Q: What is the starting design, and how does it sit on its target, a PPC domain-containing protein from the Parcubacteria group?

Target sequence: MRVIHQSNNTHVLAWDRGEEVLLGFREYLARQNIRAGHLTGLGAAESLEIAFYNLATKEYERRKTNYDVEILSLVGNVALMEGAPVIHMHGTFGKRDFLAFGGHIFSIVAAGACEIHLTELDGIMQREYDESTGLNLLCGMR

Starting binder: NDSDDEEDIADIEEEIKKVVKMVFDNVKHGDDADAILSAIKKILAKAKKLLAKVSSSGSSSSKSKKQEAQLEADISFLKSLIRFVKSNKQHQQ

Co-folded model of the target and the binder:
Amino acid sequence: MRVIHQSNNTHVLAWDRGEEVLLGFREYLARQNIRAGHLTGLGAAESLEIAFYNLATKEYERRKTNYDVEILSLVGNVALMEGAPVIHMHGTFGKRDFLAFGGHIFSIVAAGACEIHLTELDGIMQREYDESTGLNLLCGMR
Amino acid sequence: NDSDDEEDIADIEEEIKKVVKMVFDNVKHGDDADAILSAIKKILAKAKKLLAKVSSSGSSSSKSKKQEAQLEADISFLKSLIRFVKSNKQHQQ
């Protein structure tokens, strides 16, 4: 993972071919002490793990892919849970036949490149487990 | 004492690199998550113990503050990594 640009609250990060995106991103968030932010991204992936969350079962329905895709969009936020960074990110992906698919992201292995633009927010965002959904939801202020 | 602590921090960070590789291999190949979790928790315990040692020395030097910040970031990352591996373990069966 390479830091392409960094200013006051803006970070531009890039992952090279074969690198897992979320591992390096978690490490960067921890080392920079980033406690709140939003992100967008694009690029290409050679493998994914994505999911659909089934509210009735409170379980993720996971899918792994091991073929090249375009990363058409990444959208998400970063927050703390129990003092550690968590990434909540969804993506849309284009197949070689131009069909699109997407979901909640567990893992991305970059193909050509994966690029993330992170905007850091002032203060802290927290996540806590919510019994009714079974999800770790963003907490409201105070 | 600061030079001994700096070597101990470097050892922890080398162990972190090794466990990150194990986690990456688990993502690709489905390796044993329990062994990986055990390795991460051992490193986490070492990092917490060293942070307590560095903090209890009472030094307010810029080097001591930097060492505390490094260990706090390592601990934060290891906790996030445990959560990631636990999430993958629950869904690999």
């Amino acid at each position: 993972m390479r830091v392409i640009h960094q200013s006051n609250n803006t970070h531009v990060l890039a992952w090279d071919r074969g690198e897992e995106v979320l591992l390096g991103f978690r490490e960067y968030l921890a080392r920079q002490n980033i406690r709140a932010g939003h992100l967008t991204g694009l690029g290409a992936a050679e493998s994914l793990e994505i999911a659909f969350y089934n509210l009735a079962t409170k379980e993720y329905e996971r899918r792994k892919t091991n073929y090249d895709v375009e990363i058409l969009s990444l959208v998400g936020n970063v927050a703390l849970m129990e003092g550690a960074p968590v990434i909540h990110m969804h993506g849309t992906f284009g197949k070689r036949d131009f069909l699109a698919f997407g979901g909640h992201i567990f893992s991305i292995v970059a193909a050509g490149a994966c690029e993330i633009h992170l905007t850091e927010l002032d203060g802290i965002m927290q996540r806590e487990y919510d019994e009714s959904t079974g999800l770790n939801l963003l907490c409201g202020m105070r | 004492n600061d030079s001994d602590d700096e070597e101990d921090i470097a050892d922890i960070e080398e162990e972190i690199k090794k466990v990150v590789k194990m986690v990456f291999d688990n993502v690709k190949h489905g390796d044993d998550a329990d062994a990986i979790l055990s390795a991460i928790k051992k490193i986490l315990a070492k990092a917490k113990k060293l942070l307590a040692k560095v903090s209890s020395s009472g030094s307010s030097s810029s080097k001591s503050k930097k060492q505390e910040a490094q260990l706090e970031a390592d601990i934060s990352f290891l906790k996030s990594l445990i959560r990631f591996v636990k999430s993958n373990k629950q869904h690999q069966q």

A: This 93-residue minibinder engages through helices 1 and 3. Its Val23, Phe24 and Phe84 lie against the target's Leu23, Phe77 rests on target Arg26 and Glu27, and Glu13 and Asp74 form salt bridges with target Arg31. The end of helix 3 and the following loop reach target Arg62. All structures and binding outcomes here are predicted, not measured.

Q: What does the binder replacement Phe24→Glu do in helix 1?

A: The design ranks higher and becomes the best design so far. Glutamate keeps the ring's contacts with target Glu20 and Leu23 and adds a hydrogen bond to the Glu20 backbone, while binder Lys28 gains one to the backbone of target Gly18. These bonds to a target loop plausibly explain the gain.

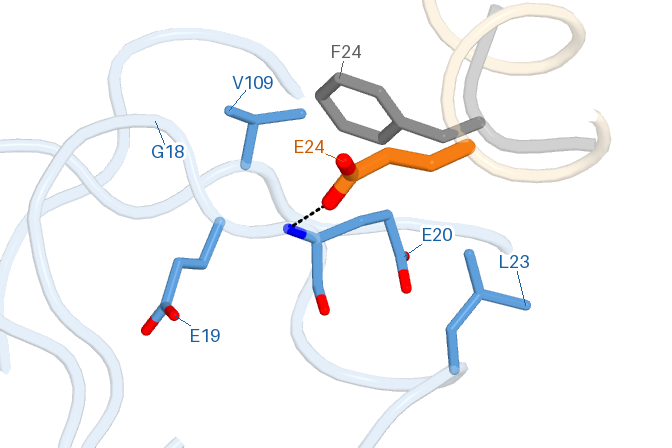
Phe24→Glu near target Gly18, Glu20 and Leu23, with the old side chain gray, the new one orange and target residues blue. The close-ups each come from a single predicted structure, whose polar contacts are dashed; the description keeps to bonds found in a majority of the models.

Q: What about Val20→Thr with Val27→Ala, in the same helix?

A: Computed binding goes down. Val20 only grazes target Leu23, and Val27 grazes target Glu20, Lys64 and Ser107. The variant has no reliable placement, and such light contacts do little to explain the drop.

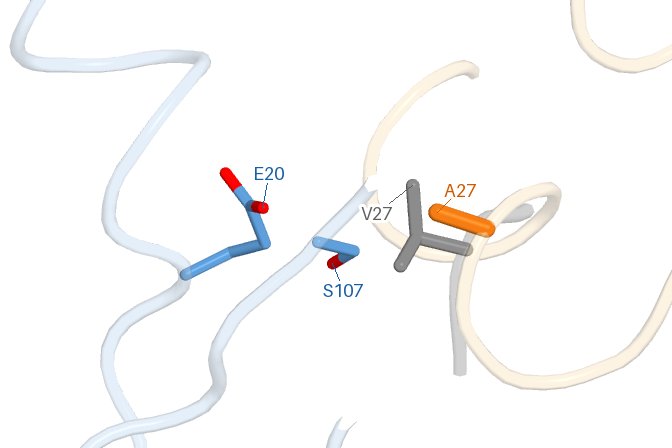
Val27→Ala beside target Glu20 and Ser107.

Q: And Glu13→Asn with Lys28→Glu?

A: That ranks far lower. The replacements remove the side chains that pair with target Arg31 and bond to target Gly18. Reversing a charge near the target's acidic Glu19 and Glu20 may hurt, but the variant's pose is too uncertain to tell.

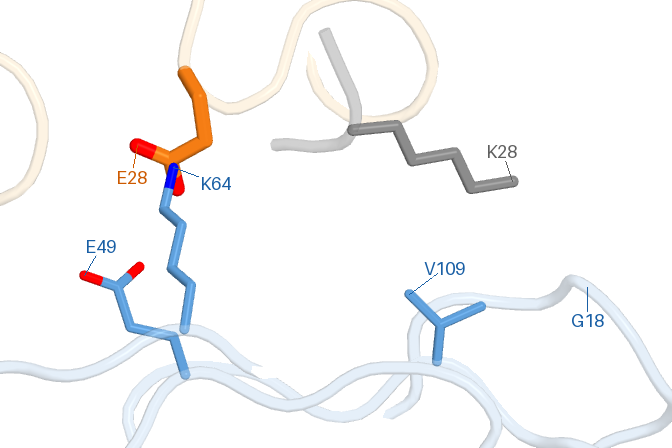
Lys28→Glu near target Gly18 and Val109, with the variant laid onto the earlier design's pose.

Q: How does His91→Trp fare, in the loop after helix 3?

A: It is inferior by the score. Histidine hydrogen-bonds to target Glu49 and Arg62, whereas tryptophan merely leans on Arg62 and Lys64. Added bulk apparently fails to make up for those bonds.

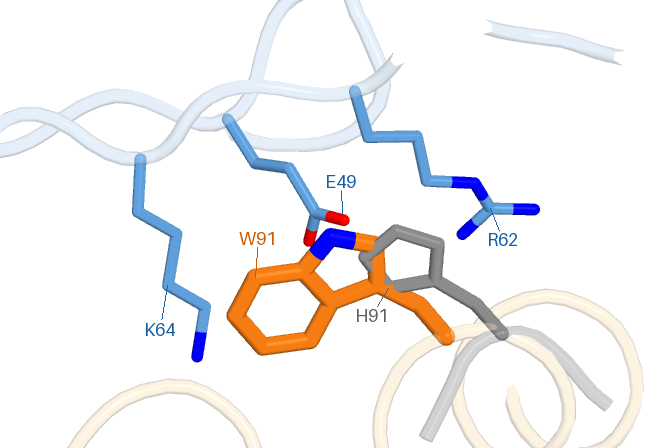
His91→Trp among target Glu49, Arg62 and Lys64.

Q: What comes of combining Glu13→Thr, Val23→Gln, Ser76→Met and Phe77→Tyr?

A: The ranking is about level, so none is kept. Thr13 gives up the bridge to target Arg31, and Gln23 still meets target Leu23. Met76 trades a hydrogen bond to target Gly83 for packing against Pro85, while Tyr77 adds one to the target's Leu23 backbone. Gains and losses may cancel.

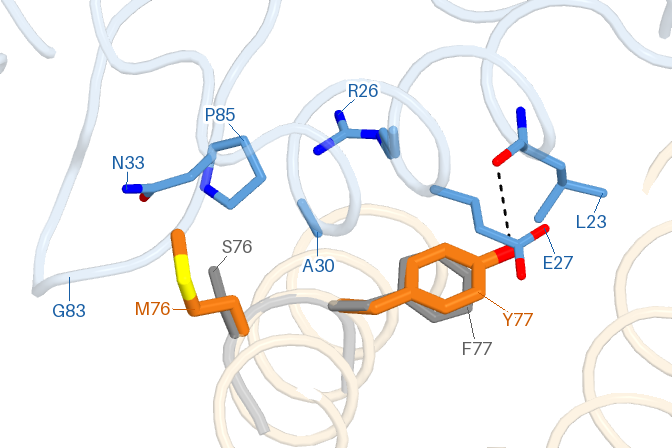
Phe77→Tyr and Ser76→Met with target Leu23, Arg26, Glu27, Gly83 and Pro85.

Q: What happens with Ser76→Ala and Phe84→Gln, in helix 3?

A: Computed binding goes up sharply, making this the best design so far. Ala76 loses the bond to target Gly83 and just brushes that area. Gln84 leaves target Leu23 but hydrogen-bonds to Arg26. Binder Val27 settles against target Glu20, and binder Ser80 loses its bond to target Pro85. Alanine favors helices, which may help, but neither replacement can be credited alone.

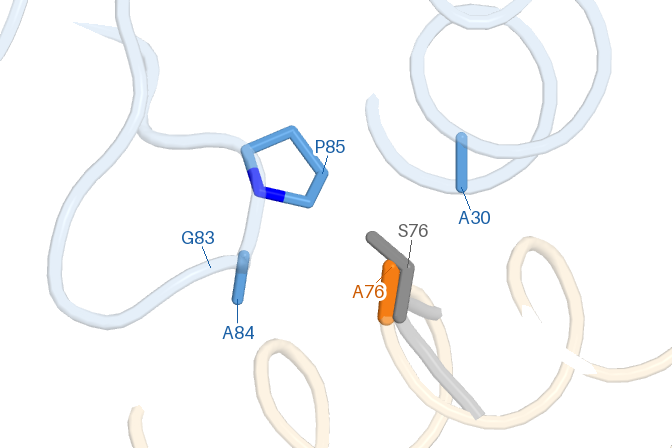
Ser76→Ala near target Ala30, Gly83, Ala84 and Pro85.

Q: From there, what of Glu13→Pro, Ala73→Val, Ala76→Gly and Asn88→Asp?

A: The score hardly moves, and they are dropped. Pro13 loses the bridge to target Arg31, Val73 sits more firmly on target Ala30, and Gly76 makes only faint contact. Asp88 pairs with target Arg62 but approaches the like charge of Glu49, which may offset the benefit.

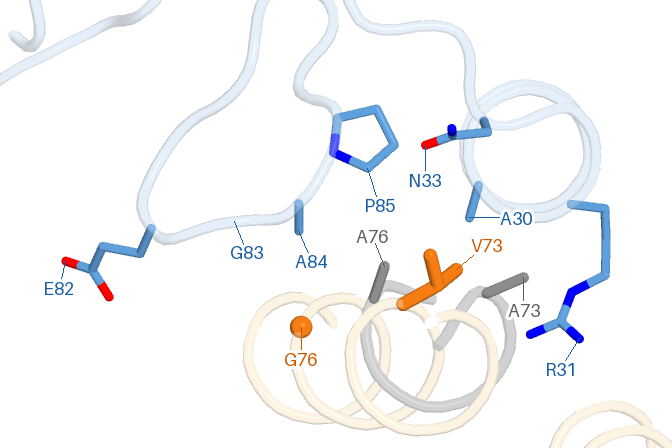
Ala76→Gly and Ala73→Val near target Ala30, Arg31, Glu82 and Ala84.

Q: How about Ala39→Ile with Arg83→Phe?

A: Computed binding is essentially unchanged. Position 39, in helix 2, stays off the target. Phe83 exchanges arginine's hydrogen bond to the target's Met81 backbone for broader contact with Met81, Glu82, Ala84 and Val86, seemingly an even trade.

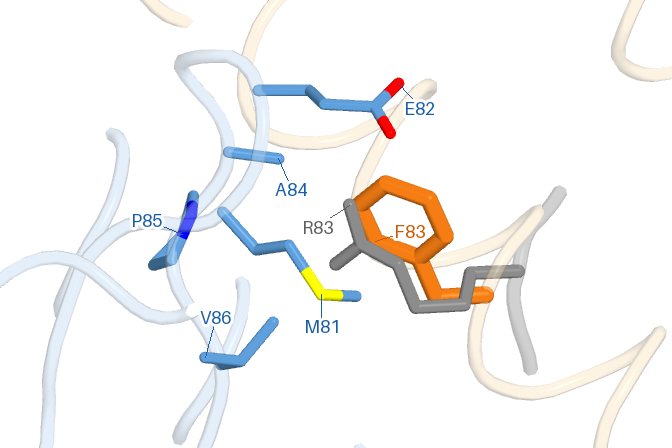
Arg83→Phe against target Met81, Glu82, Ala84 and Val86.

Q: And Arg83→Phe paired with Lys49→Ala?

A: It ranks about the same, so neither pairing is carried forward. Binder position 49 also lies outside the interface, and Phe83 makes the same contacts. In both trials, binder Ser80 regains its bond to the backbone of target Pro85.

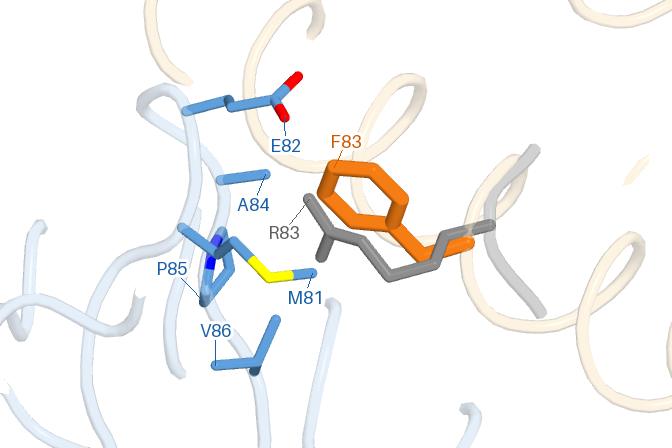
Arg83→Phe with target Met81, Ala84, Pro85 and Val86.

Q: What do Val23→Phe and Lys79→Met do?

A: The pair ranks lower. The larger Phe23 finds no partner beyond target Leu23, and Met79 holds target Ala84 more loosely than lysine does. Binder Lys28 also slips off target Val109. Either replacement could be responsible.

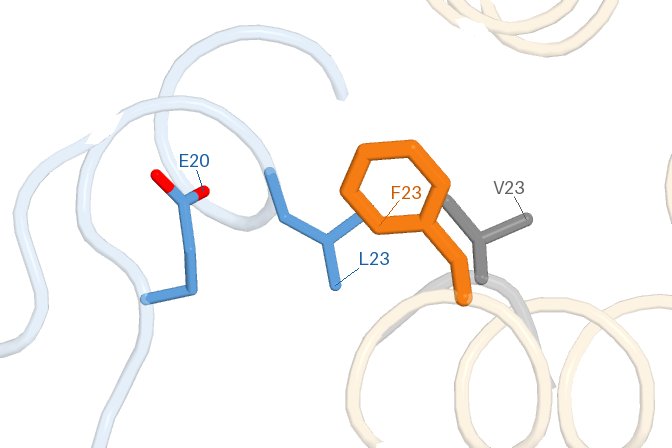
Val23→Phe beside target Glu20 and Leu23.

Q: What about Ser87→Asp alone, near the end of helix 3?

A: The score shows no real difference, and serine stays. The backbone hydrogen bond to target Arg62 survives, while serine's additional bond goes, suggesting that it matters little.

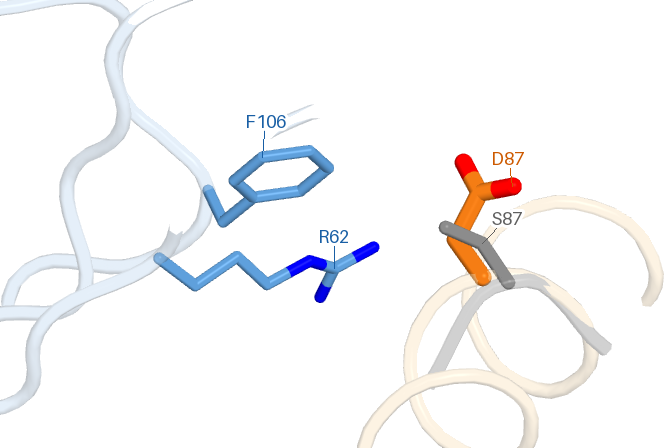
Ser87→Asp near target Arg62 and Phe106.

Q: How do Lys79→Leu, Ser80→Asn, Gln84→Tyr and Asn88→Trp fare together?

A: Computed binding falls steeply. The original residues touch target Ala84, Pro85, Arg26 and Arg62, respectively, and the variant cannot be placed with confidence. Larger side chains along this face of helix 3 may crowd the interface.

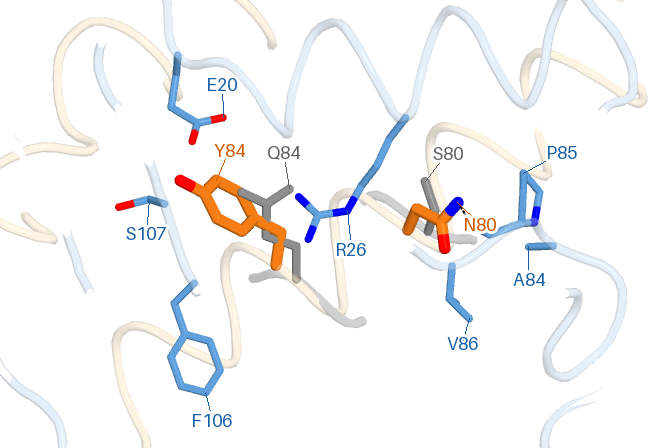
Gln84→Tyr and Ser80→Asn near target Arg26, Pro85 and Phe106.

Q: What follows from Val23→Gln, Glu24→Leu, Lys28→Leu and His91→Met?

A: The result is far inferior by the score. Gln23 and Leu24 still touch target Leu23, but the hydrogen bonds from positions 24, 28 and 91 to target Glu20, Gly18 and Arg62 vanish. The binder shifts, breaking Asp74's bridge to target Arg31 and bringing its own Lys17 near that positive charge. The lost polar contacts probably help fix the pose.

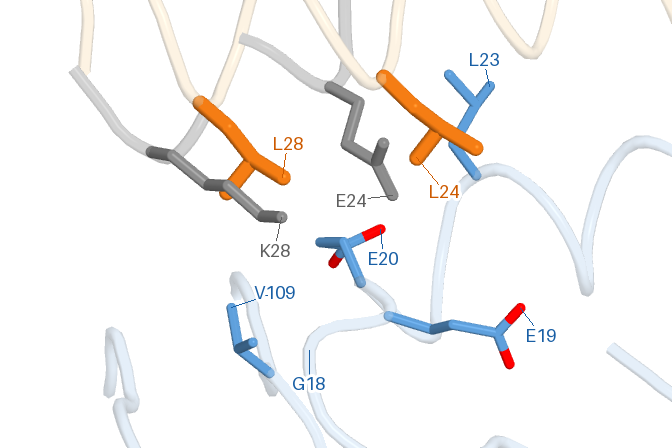
Glu24→Leu and Lys28→Leu near target Gly18, Glu20, Leu23 and Val109.

Q: And Glu24→Asn, Val27→Ile, Asp74→Tyr and Ser80→Val?

A: This set ranks about equal and is not kept. Asn24 bonds to the backbones of target Gly18 and Glu20, perhaps covering for the bond that binder Lys28 loses. Ile27 stays on target Glu20, Tyr74 swaps a salt bridge for packing against target Ala30 and Arg31, and Val80 leaves target Pro85 and skims Arg26.

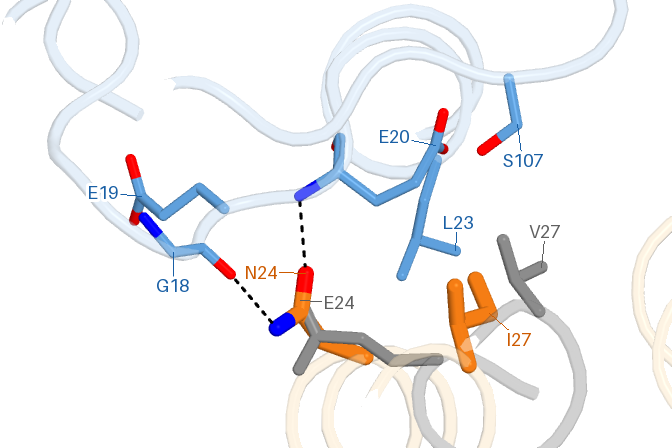
Glu24→Asn and Val27→Ile near target Gly18, Glu20 and Leu23.

Q: What happens with Arg83→Phe, Gln84→Phe, Asn88→Leu and His91→Asp?

A: The combination is superior by the score and becomes the best design so far. Phe83 spreads over target Met81, Glu82, Ala84 and Val86, Phe84 meets target Leu22, Leu23 and Arg26, and Leu88 reaches target Phe106. Asp91 makes no lasting contact. Hydrogen bonds to target Arg62 are lost, but binder Ser80 gains bonds to target Arg26 and Pro85. The enlarged nonpolar patch is a likely cause, though no single replacement is isolated.

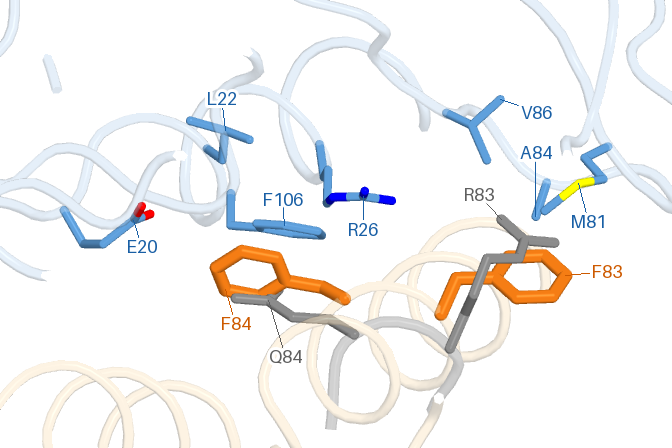
Arg83→Phe and Gln84→Phe with target Leu22, Arg26, Met81, Val86 and Phe106.

Q: In that design, what do Glu15→Met and Phe84→Gln do?

A: Computed binding goes down sharply. Position 15 stays clear of the target. Gln84 hydrogen-bonds to target Arg26 but gives up Leu22 and Leu23, and binder Leu88 loses target Phe106.

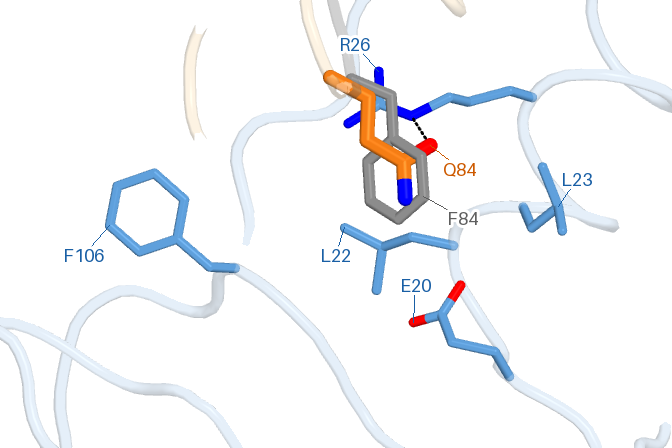
Phe84→Gln near target Leu22, Leu23 and Arg26.

Q: What about Glu13→Asp, Lys41→Arg, Phe84→His and Ser87→Asp?

A: They rank lower. The shorter Asp13 loses target Arg31, and position 41 remains away from the interface. His84 bonds to target Glu20 but leaves Leu22 and Leu23, while Asp87 gains a salt bridge to target Arg26. The new polar contacts apparently do not cover the losses.

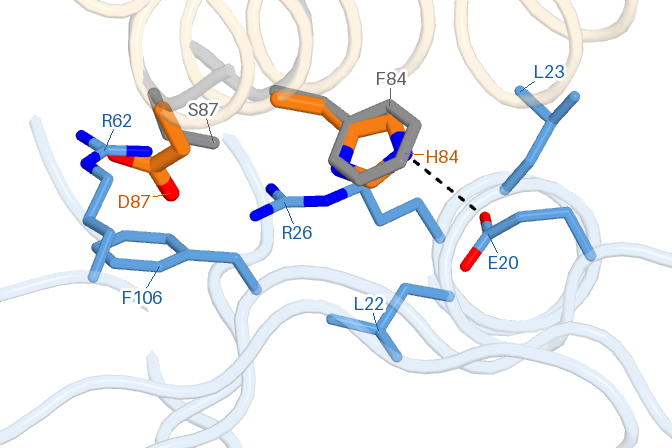
Phe84→His and Ser87→Asp near target Glu20, Arg26, Arg62 and Phe106.

Q: And Lys63→Ala with Phe84→Gln?

A: By the score, this is far inferior. Binder position 63 has no stable contact before or after. Gln84 again lets go of the target's leucines, and binder Leu88 again parts from target Phe106, which points toward position 84.

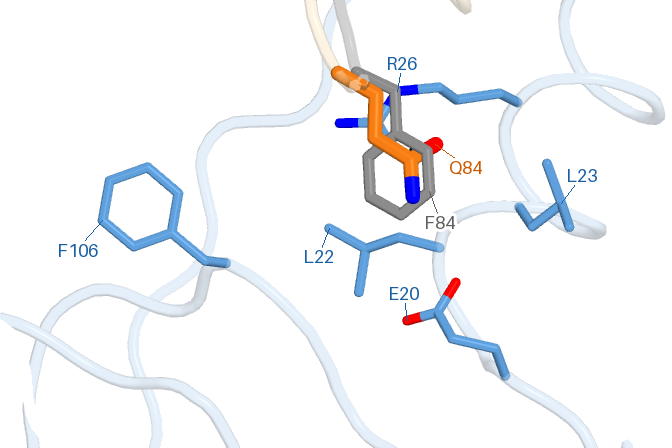
Phe84→Gln with target Leu22, Leu23 and Phe106.

Q: What does Phe84→Gln do by itself?

A: It ranks far lower, so this replacement alone accounts for a large drop. The contacts with target Leu22 and Leu23 go, along with binder Leu88's hold on target Phe106 and binder Ser80's backbone bond to target Arg26. Since Gln84 is also part of an earlier large gain, the ring's value probably depends on its neighbors, such as Phe83 and Leu88.

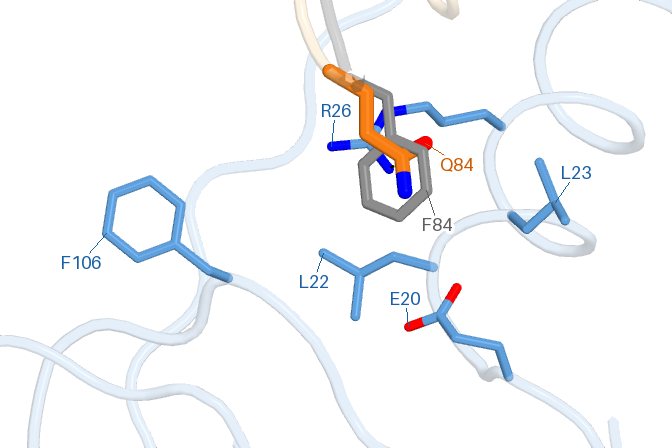
Phe84→Gln among target Glu20, Leu22, Leu23, Arg26 and Phe106.

Q: Which design is best overall?

A: It carries Phe24→Glu, Ser76→Ala, Arg83→Phe, Asn88→Leu and His91→Asp, with position 84 back at phenylalanine. It ranks far higher than the start, and its predicted interface is confident.

Final binder: NDSDDEEDIADIEEEIKKVVKMVEDNVKHGDDADAILSAIKKILAKAKKLLAKVSSSGSSSSKSKKQEAQLEADIAFLKSLIFFVKSLKQDQQ

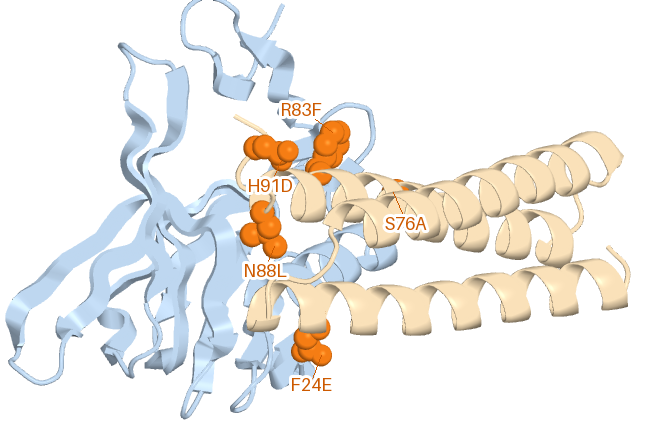
The whole final complex, with the target pale blue, the binder pale orange and side chains that differ from the start as orange spheres.

Q: What does this target want from a binder?

A: The predictions favor a nonpolar face on helix 3: Phe77 against target Arg26 and Glu27, Phe83 across target Met81 and Val86, Phe84 on target Leu22 and Leu23, and Leu88 on target Phe106. In that setting, the evidence is clearest for Phe84. Nearby, the favored design has a small Ala76, with Ser80 hydrogen-bonding to target Arg26 and Pro85.

On helix 1, they favor valines at 20, 23 and 27, a polar residue at 24, and Lys28 bonding to target Gly18. Binder Glu13 and Asp74 pair with target Arg31, though each can be lost in combinations that rank level.

The predictions argue against glutamine at 84 beside Phe83 and Leu88, and against tryptophan at 91 in the design where it is tried. Less certainly, since the replacements come in groups, they disfavor stripping the polar side chains from 24 and 28, or adding bulk at 80, 84 and 88 together.